# Reading the interface between a minibinder and a DUF488 protein

The target is a DUF488 family protein from the Terrabacteria group.

Target sequence: MHEITIGRIWDTSPSPLVFRVLVDRLWPRGIAKVRAPWDEWIKDAAPSTELRQWYGHNPERFPVFRDRYWQELTAREHQEPLNQLVRRAETQPLMLLTATKETEWSHLPILRDFLREIGHDHRN

Starting binder: NNEEEDEEVFEEILLLAEQHRSELSEEEFDYVYRRIRRLFLEDEGEGEVDEFFDETYPRALEEFRSQ

All structures and binding changes here are predicted and scored by computer, not measured in the lab.

## Trial 1: N1E/V9F/E44L/E51Y

Binder Glu51 rests against target Thr100 and Lys101 and hydrogen-bonds to the lysine's backbone, while binder Asn1, Val9 and Glu44 only graze the target. What happens when all four change?

The variant is far inferior by the score, so the starting design remains the baseline. It cannot be placed confidently on the target, and no single substitution can be blamed.

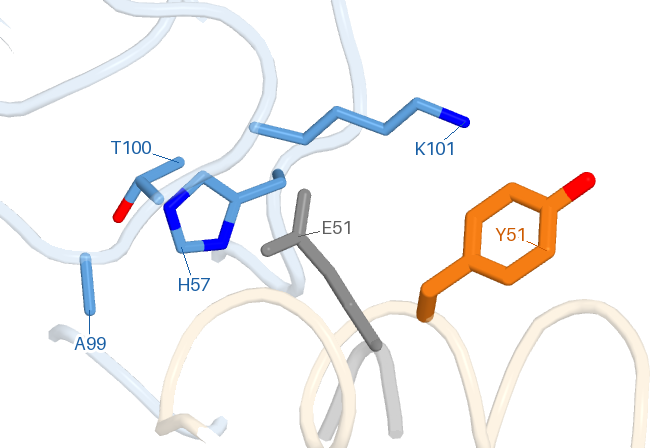
E51Y, with the old side chain gray, the new one orange, and target His57, Ala99, Thr100 and Lys101 blue. The close-ups each come from a single predicted structure, whose polar contacts are dashed; the description keeps to bonds found in a majority of the models.

## Trial 2: E5K/E12D/E46F/E51D

Binder Glu5, Glu12 and Glu46 form salt bridges with target Lys33, Arg52 and Arg8, respectively. How does replacing them and shortening Glu51 play out?

By the score, the result is far inferior, and it is dropped. Its position on the target is uncertain, plausibly because several charge pairs are disturbed together.

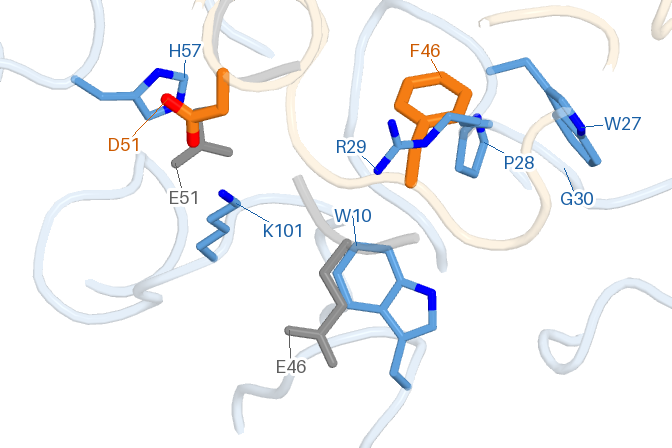
E46F/E51D laid onto the earlier pose, near target Trp10, Arg29, His57 and Lys101.

## Trial 3: F29L/F52L

Binder Phe52 lies against target Arg29, whereas binder Phe29 has no lasting target contact. What does leucine do at both positions?

The score is about level, and the baseline stays. Leu52 still meets target Arg29, suggesting that this contact needs no aromatic ring.

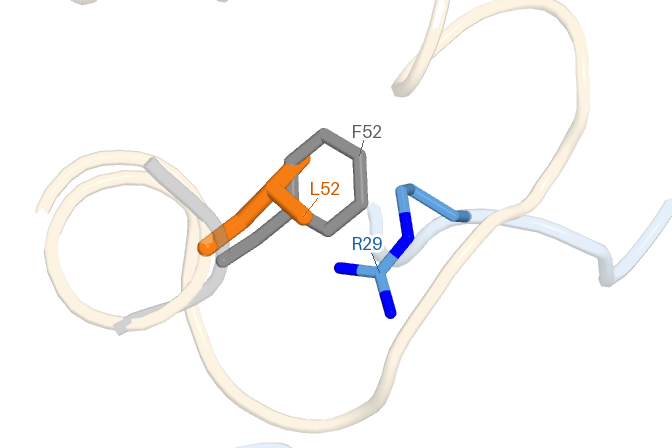
F52L beside target Arg29.

## Trial 4: F40W

Phe40, on the binder's second helix, also leans on target Arg29. How does a larger ring fare?

Tryptophan is superior by the score and enters the baseline. It keeps the contact, while binder Glu48 now presses against target Asp24. Either aromatic ring can suit arginine's flat end, so the contacts do not clearly explain the gain.

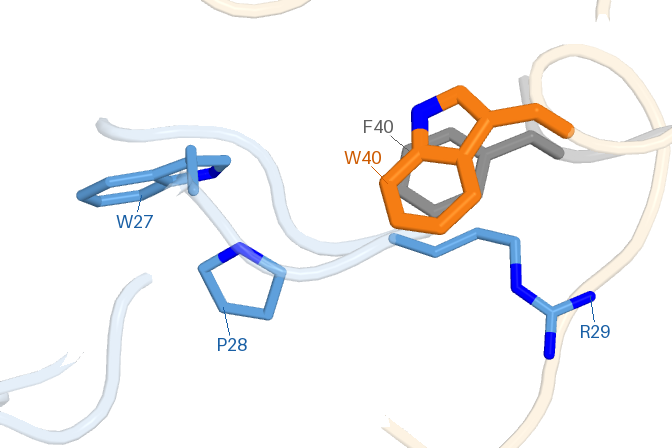
F40W near target Trp27, Pro28 and Arg29.

## Trial 5: N2E/W40F/E48T/E51D

Binder Asn2 and Glu51 hydrogen-bond to the target backbone at Ile31 and Lys101. Binder Glu48 bonds to target His57 but sits near the like-charged Asp24. What if all three change and Trp40 reverts?

This set is far inferior by the score and is discarded. No reliable placement emerges, so lost hydrogen bonds are only a possible cause.

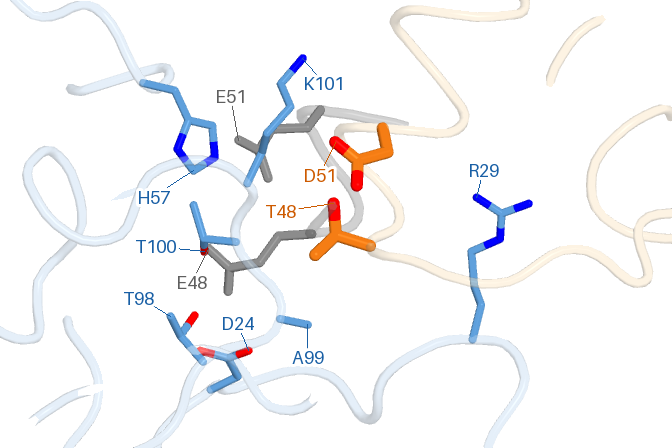
E48T/E51D among target Asp24, His57, Ala99, Thr100 and Lys101.

## Trial 6: E44K/E46I

In the binder's loop, Glu44 brushes target Arg29, while Glu46 pairs with target Arg8 and lies against Trp10. What follows from lysine and isoleucine here?

The baseline holds, as the variant is far inferior by the score and has no dependable pose. Both variants replacing Glu46 fare badly, hinting that its salt bridge matters, though neither isolates it.

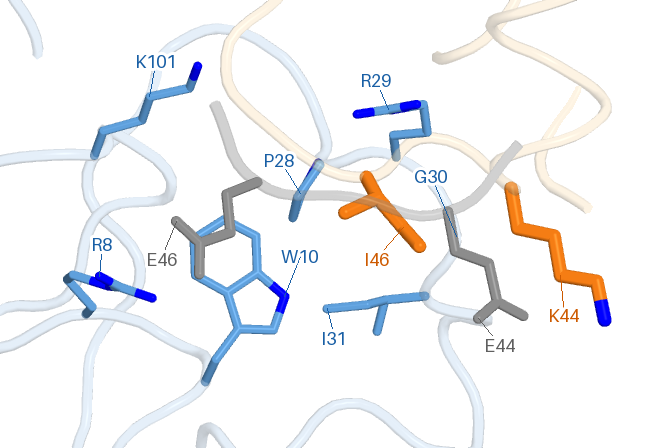
E44K/E46I laid onto the earlier pose, near target Arg8, Trp10, Arg29 and Gly30.

## Trial 7: E5F/L15Y/E48T/F52L

Binder Glu5 lies among target Trp27, Lys33 and Trp41, and binder Leu15 skims target Gln53. Binder Glu48 and Phe52 still adjoin target Asp24 and Arg29, respectively. Where do these four substitutions lead?

They give a design far superior by the score, which becomes the baseline. Phe5 keeps its neighbors without the salt bridge, Tyr15 settles against target Gln53, Thr48 touches target Ala99, and Leu52 stays on target Arg29. Binder Glu8 gains a salt bridge to target Arg25, and binder Trp40 reaches target Trp27.

A ring probably suits the two target tryptophans, and neutral threonine may relieve repulsion from Asp24, but the credit cannot be divided.

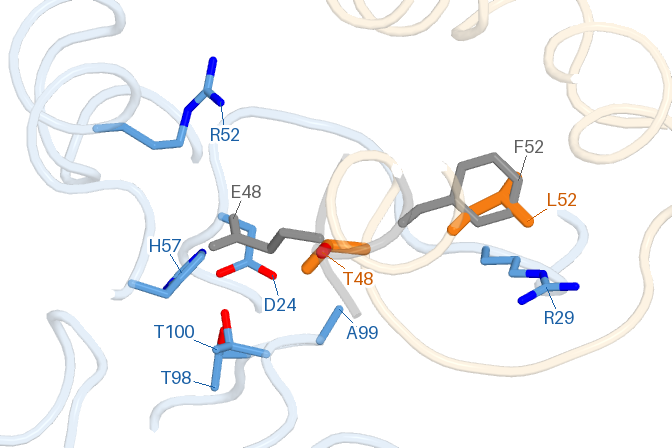
E48T/F52L with target Asp24, Arg29, His57 and Ala99.

## Trial 8: R38E/E51D

Binder Arg38 makes no persistent target contact, and Glu51 still bonds to the backbone of target Lys101. What comes of reversing one charge and shortening the other side chain?

The pair is superior by the score and is carried forward. Asp51 only grazes target Arg29 and Lys101, while binder Asp43 now meets Arg29. A more negative binder may suit this arginine-rich site, although the contacts leave the cause open.

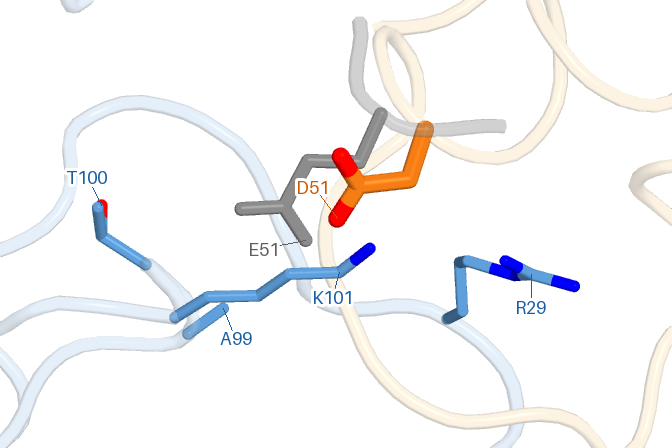
E51D near target Arg29, Ala99, Thr100 and Lys101.

## Trial 9: R59E

Arg59, on the binder's third helix, has no regular partner on the target. Does reversing its charge matter?

The score is essentially unchanged, and the substitution is not kept. Glu59 finds no partner either, so extra negative charge does not seem sufficient in itself.

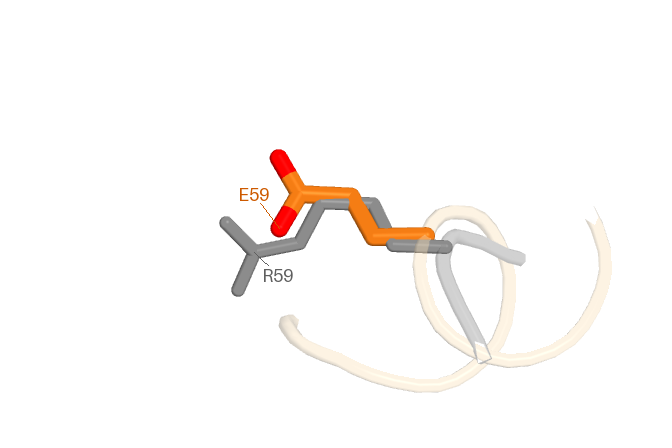
R59E, with no target residue close enough to draw.

## Trial 10: Y15F/E44P/T48D/D51E

Binder Tyr15 and Thr48 contact target Gln53 and Ala99, respectively, while binder Glu44 and Asp51 touch only lightly. How does changing all four compare?

It proves far inferior by the score and is set aside. Asp48 hydrogen-bonds to target His57 and Glu51 regains its backbone bond, but binder Glu8, Trp40 and Asp43 lose their respective links to target Arg25, Trp27 and Arg29. Proline's rigidity or the acid at position 48 may shift the loop.

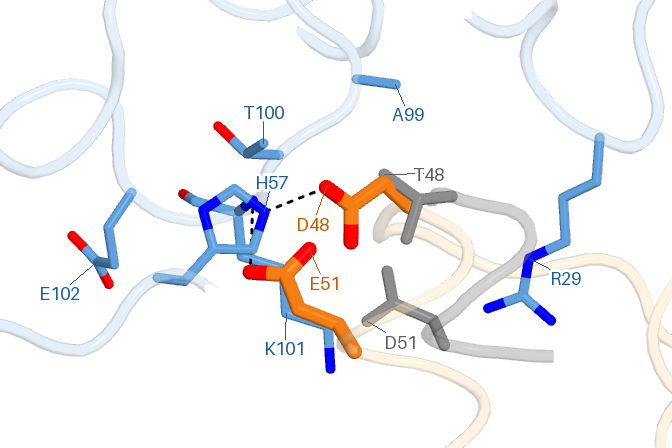
T48D/D51E near target Arg29, His57, Thr100 and Lys101.

## Trial 11: V49E

Binder Val49 sits just within reach of target Leu26 and Arg29. What does a glutamate do here?

This lone substitution is far inferior by the score, so valine stays. Glu49 lies against target Leu26 and pairs with Arg52, yet binder Glu8 loses its bridge to target Arg25, and binder Trp40 leaves target Trp27. A charge beside nonpolar leucine may be costly, or the new bridge may pull the binder askew.

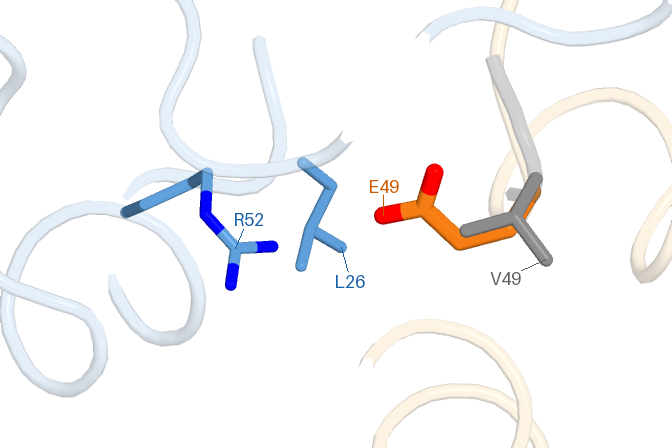
V49E with target Leu26 and Arg52.

## Trial 12: G45D/L52E

Binder Gly45 skims target Trp10, Arg29 and Gly30, and binder Leu52 rests on that arginine. What is the effect of two acids here?

The design is far inferior by the score and is not retained. Its placement is uncertain, but the loop may need glycine's flexibility, or position 52 a nonpolar surface.

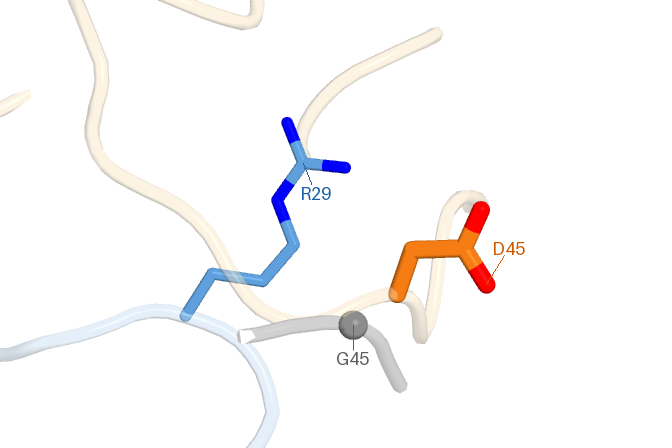
G45D beside target Arg29.

## Trial 13: N1H/E55D

Binder Asn1 has no stable target contact, while Glu55 now forms a salt bridge with target Arg29. How do histidine and a shorter acid perform?

Together they are far inferior by the score, leaving the baseline intact. Neither engages the target steadily, and binder Glu8, Trp40 and Asp43 lose the same links as in trial 10. Aspartate is probably too short for the bridge, though its effect is not isolated.

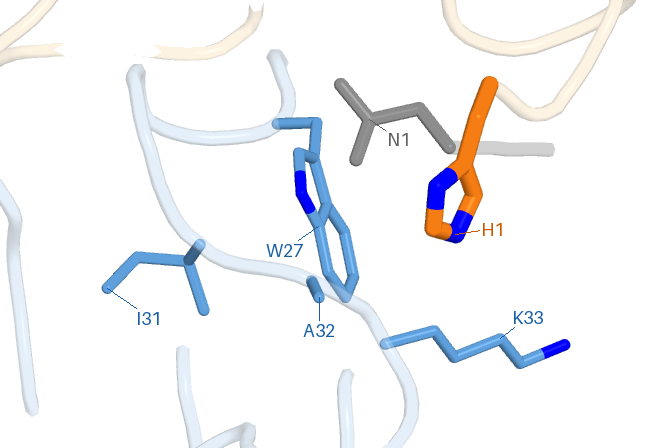
N1H near target Trp27, Ile31, Ala32 and Lys33.

## Trial 14: Y15F/S22D/D30E/R34E

Binder Tyr15 lies against target Gln53, while binder Ser22, Asp30 and Arg34 lack lasting target contacts. What do these substitutions bring?

They roughly tie with the baseline by the score and are not adopted. Phe15 keeps the contact, suggesting that tyrosine's hydroxyl is dispensable, and the other three remain unengaged.

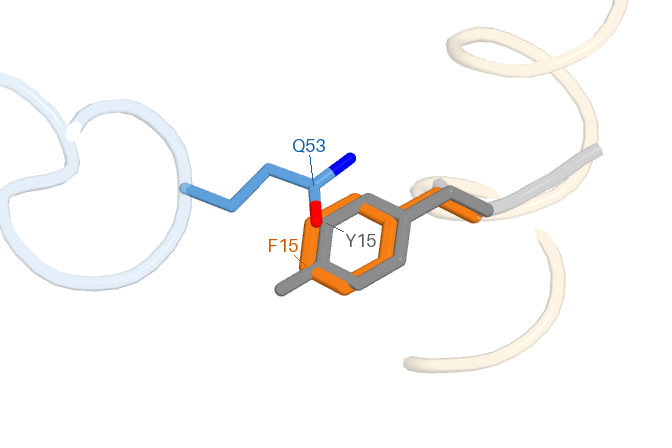
Y15F beside target Gln53.

## Trial 15: D6Y/W40F

Binder Asp6 has no consistent target partner, and Trp40 spans target Trp27, Pro28 and Arg29. What results from adding one ring and shrinking another?

The variant is superior by the score and becomes the baseline. Phe40 keeps those neighbors, and binder Tyr6 and Val9 now press on target Trp27, although binder Glu46 loses a backbone hydrogen bond to target Arg29. Fuller coverage of Trp27 is a plausible reason, but the substitutions are not tested separately on this baseline.

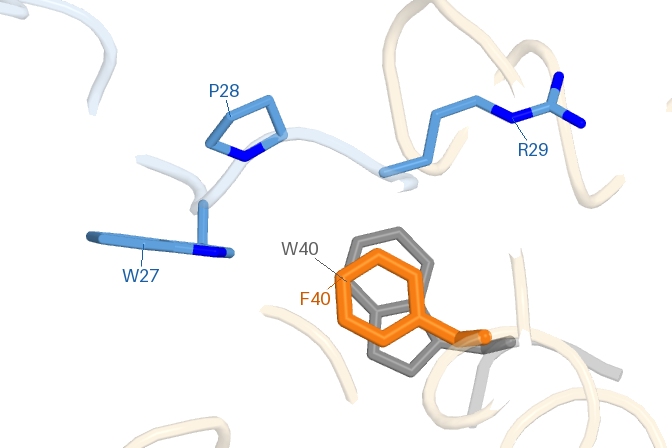
W40F with target Trp27, Pro28 and Arg29.

## Trial 16: Y6D/E12V/Y15L/T48E

Binder Tyr6, Tyr15 and Thr48 touch target Trp27, Gln53 and Ala99, respectively, and binder Glu12 bonds to target Arg52 and Gln53. What if the first three revert and Glu12 becomes valine?

The outcome is far inferior by the score, and the baseline stands. Asp6 leaves target Trp27, Val12 retains only target Leu26, and Leu15 makes only glancing contact. Glu48 bonds to target Arg52 and His57 but again approaches Asp24. Lost contacts and renewed repulsion may both contribute.

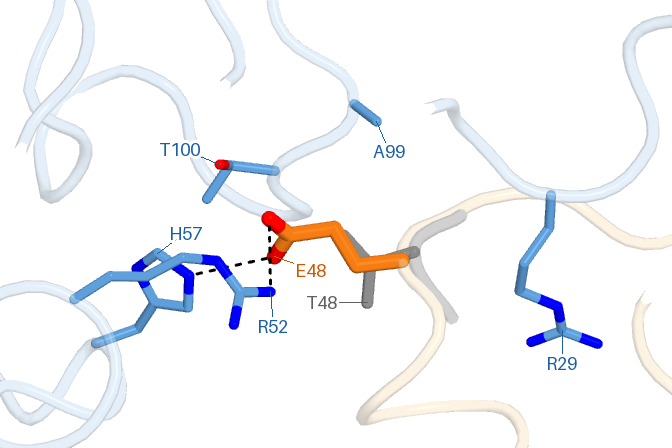
T48E among target Arg29, Arg52, His57, Ala99 and Thr100.

## What this target wants from a binder

The best design comes from trial 15. It carries E5F/D6Y/L15Y/R38E/E48T/E51D/F52L, is far superior to the start by the score, and has a confidently predicted interface.

Final binder: NNEEFYEEVFEEILYLAEQHRSELSEEEFDYVYRRIRELFLEDEGEGTVDDLFDETYPRALEEFRSQ

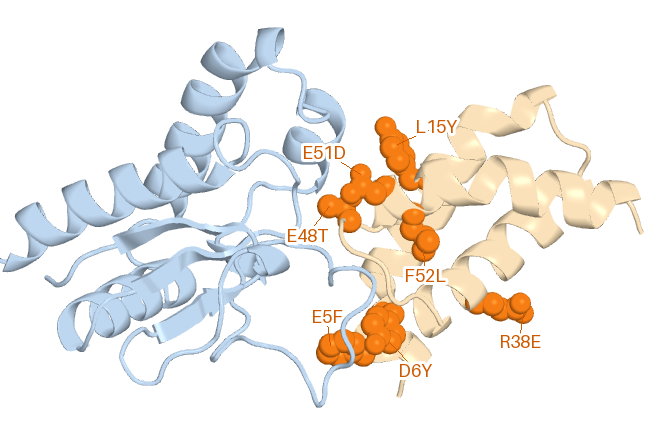
The final complex, with the target pale blue, the binder pale orange, and side chains that differ from the start as orange spheres.

On the binder's first helix, the predictions favor aromatic residues at positions 5 and 6 and valine at 9 around target Trp27, plus a ring at 15 against target Gln53. Beside target Arg29, they favor an aromatic residue at binder position 40 and a nonpolar one at 52.

They also favor acids that reach particular target charges: binder Glu8 to Arg25 and Lys43, Glu12 to Arg52, Glu46 to Arg8, and both Asp43 and Glu55 to Arg29. The preferred binder loop keeps Gly45, Gly47 with its backbone bond to target Arg29, and neutral Thr48 against target Ala99 and Thr100.

The predictions disfavor glutamate at binder position 49. Less certainly, since those substitutions come in groups, they argue against an acid at 48 or 52 and against removing or shortening the glutamates at 12, 46 and 55.